Scientist: How does a small protein grip a site that combines an open strand edge, a glycine-rich loop and a helix bearing both greasy and acidic side chains? The target is a LOG family protein from Staphylococcaceae, and the binder is a 63-residue minibinder.

Target sequence: MELGQACIALPGGPGTLEEITEVISWTGVGKNDSPCIFYNINSYYHPMENMYDDMVKNGFLTITDREKTLFSNSLDSIEEFISNYEKPVVRSYK

Starting binder: LRFENGVITIDIKTPETKARALRATRRIVREFIELVARGEITPEATDRAELDEDTLRVRWPPN

Predicted starting complex, target first:
């Protein structure tokens, strides 16, 4: 049962970052395929958004994996992101 | 539904489970925003908050 979860990080400290980035990292190695969201109130997580975009630019993160993480301050947008999320693992390997 | 270290983890395996989890998520986020706006909790409270699994509500520790 490695699929079927979503993670939403509220504004928090290093422990919050450790928790959600661990899930994101496991998704990148194929152990977990979970949509991850940073709840970006007052642009609190904007530096993290820039960092993940830079990871893609420098080849440390694929576009496909980057698209599994959303930065948003809108609960409606977060709901849409999670609702539109599919289980792509099998299709992704073909 | 799980809540640890300021991260909400929800079960989205089925449309029914997803809808229930999203409703709980909206409640948790709304409560967080309101409490922070009133000055009733600090950012550290995010790391110490506990989930009541029966009601799917988060217990936010005071300052």
């Amino acid at each position: 049962m490695e699929l079927g979860q979503a993670c939403i990080a509220l504004p928090g400290g290093p422990g919050t970052l450790e928790e959600i980035t661990e899930v994101i990292s496991w998704t990148g190695v194929g152990k977990n395929d979970s949509p991850c969201i940073f709840y970006n109130i007052n642009s609190y997580y904007h530096p993290m958004e820039n960092m993940y975009d830079d990871m893609v630019k420098n080849g440390f993160l694929t576009i496909t994996d980057r698209e599994k993480t959303l930065f948003s301050n809108s609960l409606d947008s977060i709901e849409e992101f999670i609702s539109n999320y599919e289980k792509p693992v099998v299709r992704s390997y073909k | 539904l799980r809540f640890e270290n300021g991260v909400i983890t929800i079960d989205i395996k089925t449309p029914e489970t997803k809808a229930r989890a999203l409703r709980a998520t909206r409640r948790i986020v709304r409560e967080f925003i309101e409490l922070v706006a009133r000055g009733e909790i600090t950012p550290e409270a995010t790391d110490r908050a506990e989930l009541d699994e029966d009601t799917l509500r988060v217990r936010w520790p005071p300052n």

Colleague: The binder starts with its second strand paired to the target's edge and its first helix against target Tyr39, Leu75 and their neighbors. All structures and outcomes here are predictions about the interface, untested by experiment.

Scientist: What comes of changing binder leucine 22 to methionine, threonine 46 to serine and aspartate 47 to glutamate?

Colleague: The design ranks higher and becomes the running best. In the binder's second helix, Glu47 keeps aspartate's hydrogen bond to target Thr16 and adds bonds to the backbone of Gly13 and Thr16. Binder Ser46 preserves threonine's contacts, while Met22 loses target Ile82. Glutamate's reach plausibly helps, though the changes are not separated.

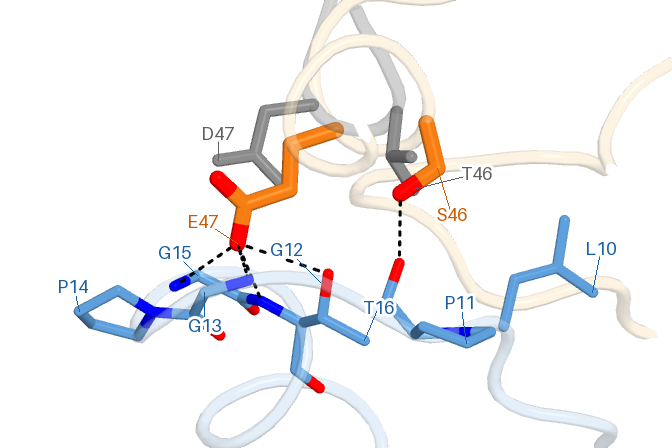
Aspartate 47 to glutamate and threonine 46 to serine beside target Leu10 through Thr16, with old side chains gray, new ones orange and target residues blue. In every panel, a dashed line is a polar contact in that particular model; some don't hold up in repeat predictions, and the text doesn't count them.

Scientist: On that background, what about lysine 18 to leucine, arginine 26 to glutamate, valine 29 to threonine and proline 43 to alanine?

Colleague: Predicted affinity is about the same, so the running best stays. The binder's first helix gives up salt bridges to target Asp76, Glu79 and Glu86, and its Thr29 loses target Leu75. New packing by binder Leu18 and Met22 may compensate. Binder position 43 remains peripheral.

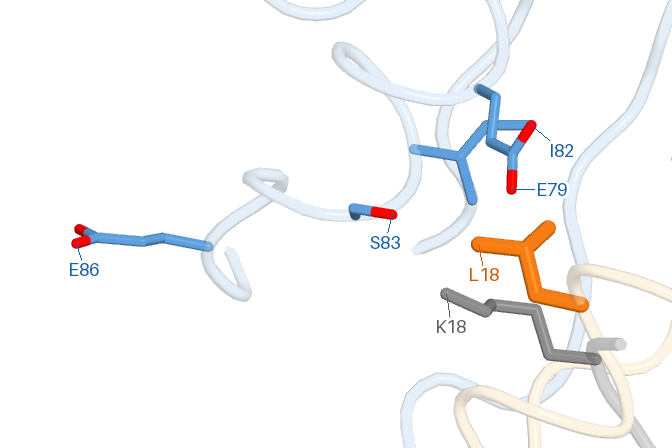
Lysine 18 to leucine near target Glu79, Ile82, Ser83 and Glu86.

Scientist: And glutamate 34 to alanine?

Colleague: The ranking holds level, and the change is not kept. Neither side chain at this first-helix position makes lasting contact with the target.

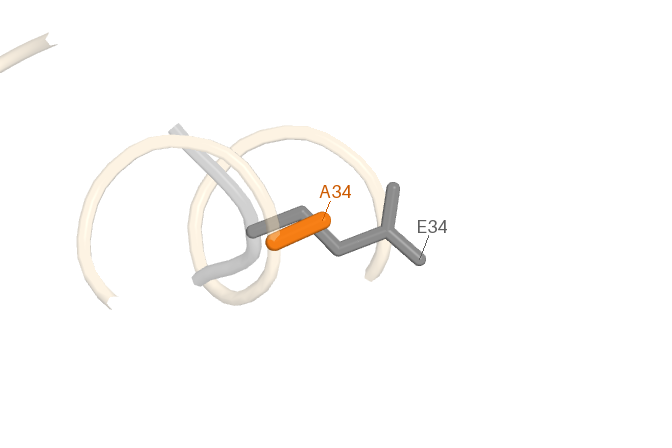
Glutamate 34 to alanine, with no target residue close enough to draw.

Scientist: How does isoleucine 8 to proline fare?

Colleague: It is predicted to destabilize the complex. This residue sits in the binder's pairing strand. A backbone hydrogen bond with target Ile8 survives, but binder Ile10 stops resting against target Ala6. Proline lacks an amide hydrogen and restricts the backbone, so it probably strains the pairing.

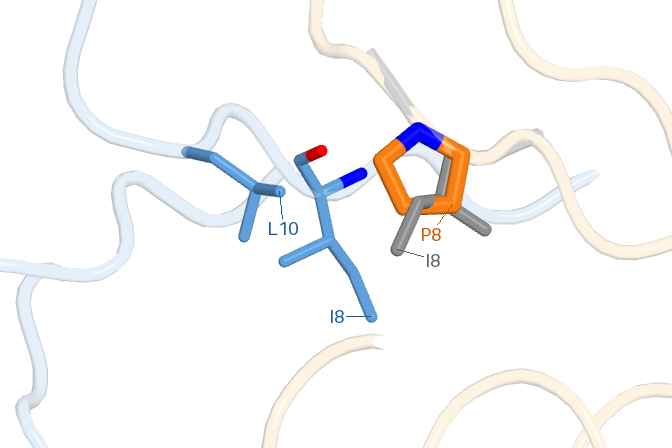
Isoleucine 8 to proline beside target Ile8 and Leu10.

Scientist: Take lysine 13 to arginine, phenylalanine 32 to leucine and glutamate 47 to phenylalanine.

Colleague: The modelled interaction gets weaker. Binder Phe47 cannot accept glutamate's hydrogen bonds and leaves the target's glycine-rich loop. Binder Leu32 only grazes target Leu10, where the ring covered Leu10, Pro11 and Ile41. Binder Arg13 adds a backbone bond to target Gly4, apparently too little to offset these losses.

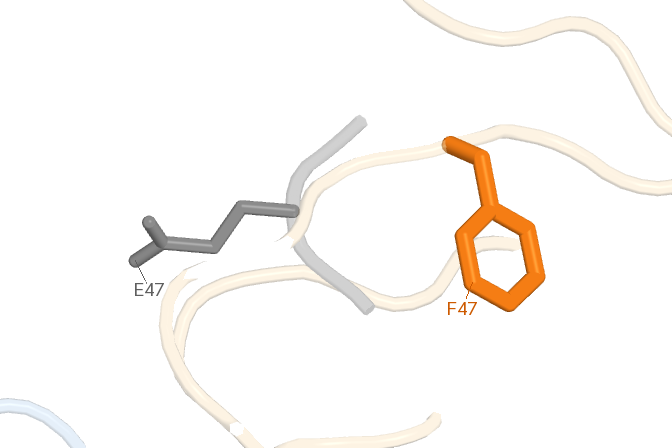
Glutamate 47 to phenylalanine, with the old binder overlaid on the new pose and no target residue close enough to draw.

Scientist: What about isoleucine 12 to leucine, proline 43 to alanine and glutamate 47 to leucine?

Colleague: Predicted affinity is lower. Binder Leu12 retains isoleucine's contacts and Ala43 stays marginal, but Leu47 loses hold of target Gly12, Gly13 and Thr16. The likeliest cause is a hydrocarbon facing a site that offers hydrogen bonds.

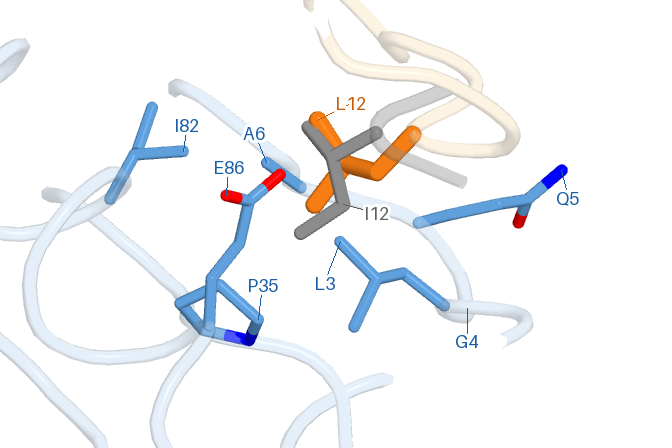
Isoleucine 12 to leucine among target Leu3 through Ala6, Pro35 and Ile82.

Scientist: And valine 7 to leucine, methionine 22 to lysine and glutamate 47 to serine?

Colleague: That design ranks lower. Binder Leu7 spreads further over the target's strand and reaches its Ile20, while binder Lys22 still lies against target Glu79. Binder Ser47 is polar but only skims the target loop, suggesting that length matters along with polarity.

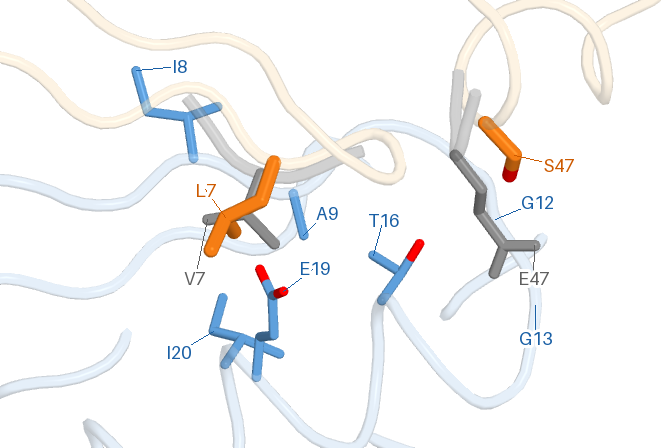
Valine 7 to leucine and glutamate 47 to serine near target Ala9, Gly12, Gly13, Thr16 and Ile20.

Scientist: What happens with isoleucine 10 to lysine, arginine 26 to glutamate and phenylalanine 32 to methionine?

Colleague: The modelled interaction gets far weaker. Binder Glu26 forfeits the salt bridges to target Asp76 and Glu79, and binder Met32 loses target Ile41. Binder Lys10 keeps its contacts with target Ala6 but brings a charge into greasy surroundings. Since Glu26 appears earlier in a design that holds level, burying lysine may be costly, though the contacts alone don't explain so large a drop.

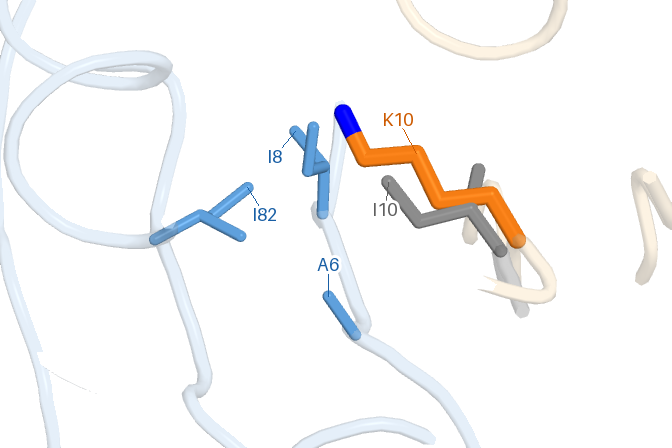
Isoleucine 10 to lysine near target Ala6, Ile8 and Ile82.

Scientist: Consider phenylalanine 3 to valine, arginine 26 to phenylalanine, valine 29 to leucine and glutamate 47 to threonine.

Colleague: The combination is computed to be unfavorable. Binder Val3 no longer reaches target Leu10, and binder Leu29 loses target Tyr39. The binder's Phe26 cannot form arginine's salt bridges, and its Thr47 touches target Gly12 without hydrogen bonding. With losses at every changed position, none can be singled out.

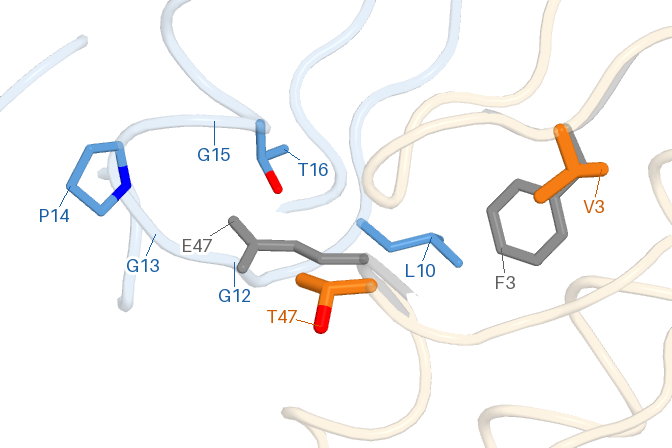
Glutamate 47 to threonine and phenylalanine 3 to valine near target Leu10 and Gly12 through Thr16.

Scientist: How about valine 7 to isoleucine, isoleucine 12 to glutamine and lysine 13 to arginine?

Colleague: The design ranks about the same and is set aside. Binder Gln12 keeps the backbone bond to target Gly4 but sheds contacts including Ala6 and Pro35. Binder Ile7 gains target Cys7 and Ile20, and binder Arg13 shifts to target Leu3. These gains and losses may cancel.

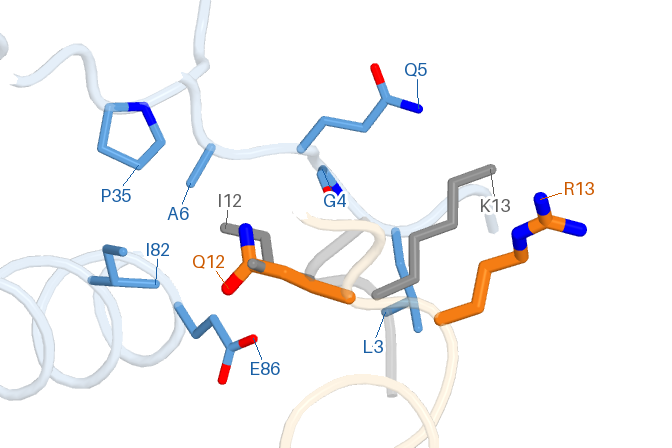
Isoleucine 12 to glutamine and lysine 13 to arginine near target Leu3 through Ala6, Pro35 and Ile82.

Scientist: What does phenylalanine 32 to methionine do alone?

Colleague: Predicted affinity is essentially unchanged, so phenylalanine stays. Methionine still covers target Leu10 and Pro11, trading Ile41 for Tyr39. A long, flexible hydrophobic chain seems an adequate substitute, which strengthens the suspicion about binder Lys10 in the earlier large drop.

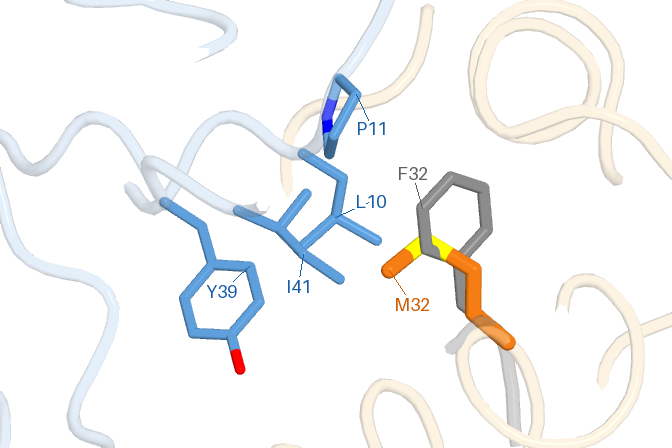
Phenylalanine 32 to methionine beside target Leu10, Pro11, Tyr39 and Ile41.

Scientist: And isoleucine 12 to leucine, alanine 21 to glycine, valine 29 to isoleucine and arginine 30 to glutamate?

Colleague: Together they are predicted to stabilize the complex, giving a new running best. Binder Ile29 keeps target Tyr39 and Leu75 and also reaches Leu10, while binder Glu30 newly leans on target Leu75. The binder's Leu12 retains most old contacts, and its Gly21 makes none. Fuller packing along the first helix is a reasonable explanation, but no change is isolated.

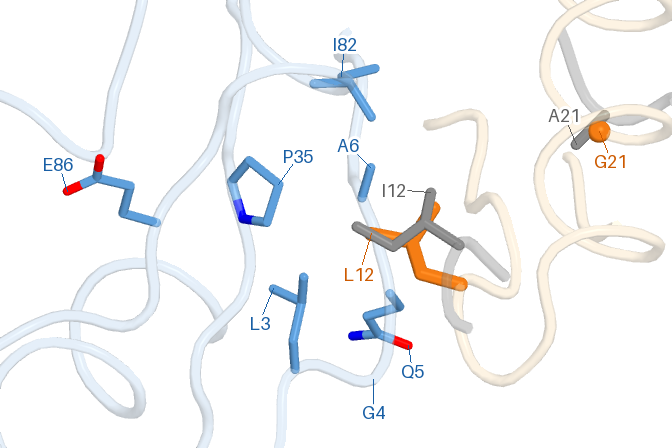
Isoleucine 12 to leucine and alanine 21 to glycine, with target Leu3 through Ala6, Pro35 and Ile82.

Scientist: From there, what about glycine 6 to threonine, lysine 18 to tryptophan and isoleucine 33 to valine?

Colleague: The design ranks lower. Yet each new residue adds contacts: threonine hydrogen bonds to target Thr16, tryptophan lies along the target's Glu79, Ile82 and Ser83, and valine reaches target Ile41. Elsewhere, binder Phe3, Ile10 and Met22 lose target Leu10, Ile8 and Ile82, respectively. Perhaps the added bulk displaces better packing.

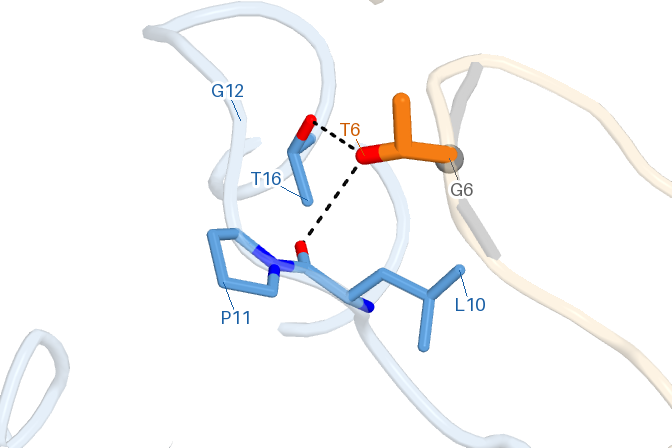
Glycine 6 to threonine near target Leu10, Pro11, Gly12 and Thr16.

Scientist: Take isoleucine 8 to valine, leucine 12 to proline and phenylalanine 32 to aspartate.

Colleague: The modelled interaction weakens. Binder Val8 maintains strand pairing, but Pro12 loses the backbone bond to target Gly4 and touches only Gln5. Binder Asp32 abandons target Leu10 and Pro11, a nonpolar patch ill suited to a carboxylate. Either loss could contribute.

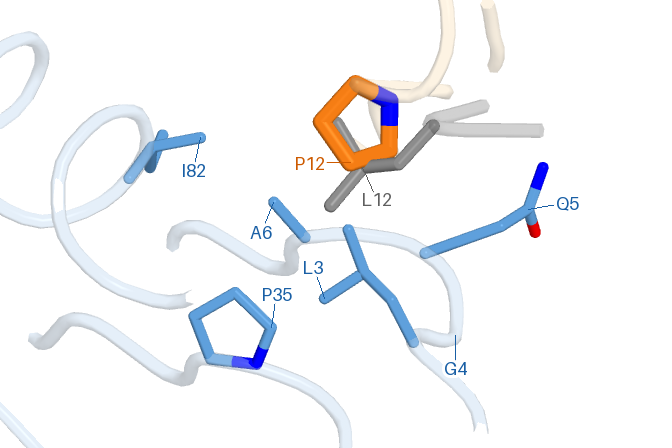
Leucine 12 to proline near target Gly4, Gln5, Pro35 and Ile82.

Scientist: What about aspartate 54 to arginine?

Colleague: It is computed to be favorable and joins the running best. Neither residue in this binder loop steadily touches the target, although binder Ile33 gains target Ile41. The contacts offer no direct explanation. Longer-range attraction to the acidic target is one possibility.

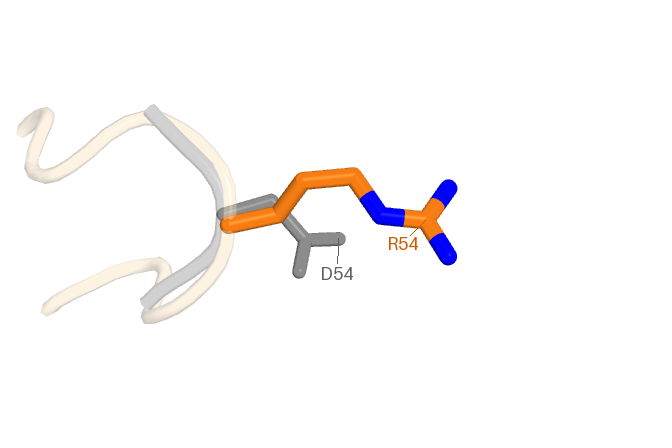
Aspartate 54 to arginine, with no target residue close enough to draw.

Scientist: How do isoleucine 10 to leucine, leucine 12 to aspartate, lysine 18 to leucine and arginine 26 to glutamate fare?

Colleague: They are predicted to destabilize the complex. Binder Asp12 gains a hydrogen bond to target Gln5's backbone but loses Ala6 and Pro35. Binder Glu26 again removes the salt bridges, while the binder's Leu10 still pairs and its Leu18 still meets the target helix. Lost packing and added negative charge may act together.

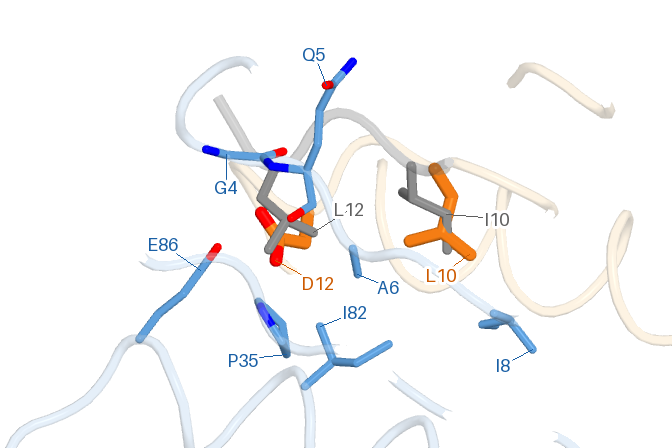
Leucine 12 to aspartate and isoleucine 10 to leucine near target Gln5, Ala6, Ile8, Pro35 and Ile82.

Scientist: And glutamate 47 to aspartate by itself?

Colleague: Predicted affinity is lower. Aspartate still hydrogen bonds to the target's Gly13 backbone and Thr16 side chain, but loses the Thr16 backbone bond and some packing. With charge unchanged, this points to glutamate's extra methylene letting the carboxylate settle at the start of the target helix, where backbone amides are typically exposed.

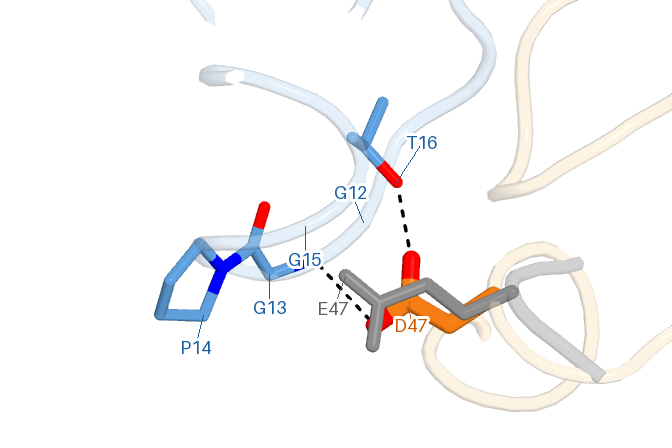
Glutamate 47 to aspartate beside target Gly12 through Thr16.

Scientist: What comes of lysine 18 to arginine?

Colleague: It ranks lower, so lysine stays. Lysine rests against target Ile82 and Ser83, whereas arginine finds no lasting contact, and binder Met22 also loses target Ile82. Fit, more than charge, seems to matter here.

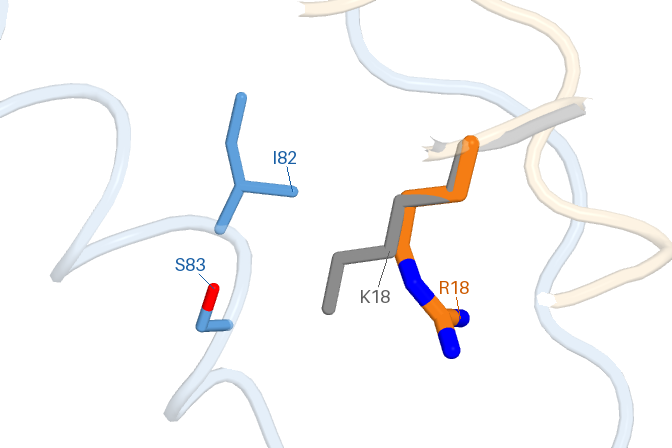
Lysine 18 to arginine near target Ile82 and Ser83.

Scientist: Which design is best overall?

Colleague: The one carrying Leu12, Gly21, Met22, Ile29, Glu30, Ser46, Glu47 and Arg54. It ranks far higher than the start, and its interface is predicted with confidence.

Final binder: LRFENGVITIDLKTPETKARGMRATRRIIEEFIELVARGEITPEASERAELDERTLRVRWPPN

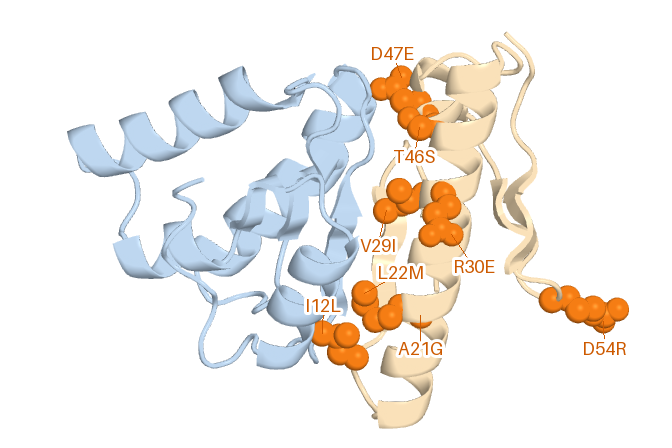
The whole final complex, with the target pale blue, the binder pale orange and side chains that differ from the start as orange spheres.

Scientist: So what does this target want from a binder?

Colleague: The predictions favor backbone pairing through binder positions 6, 8, 10 and 12, with branched hydrophobic residues at the latter three. They favor glutamate at binder position 47, long enough to hydrogen bond to the target backbone at Gly13 and Thr16. Along the binder's first helix, Ile29, Ile33 and phenylalanine or methionine at 32 cover the target's patch around Leu10 and Tyr39. Binder Lys18 fits against target Ile82, and binder Arg26 meets target Asp76 and Glu79, though its own contribution is never isolated. Away from the interface, binder position 54 does better with arginine than aspartate.

In the binder, the predictions argue against proline in the pairing strand, shorter or nonpolar residues at 47 and arginine at 18. Less certainly, because those changes come in groups, they also disfavor charges at positions 10, 12 and 32.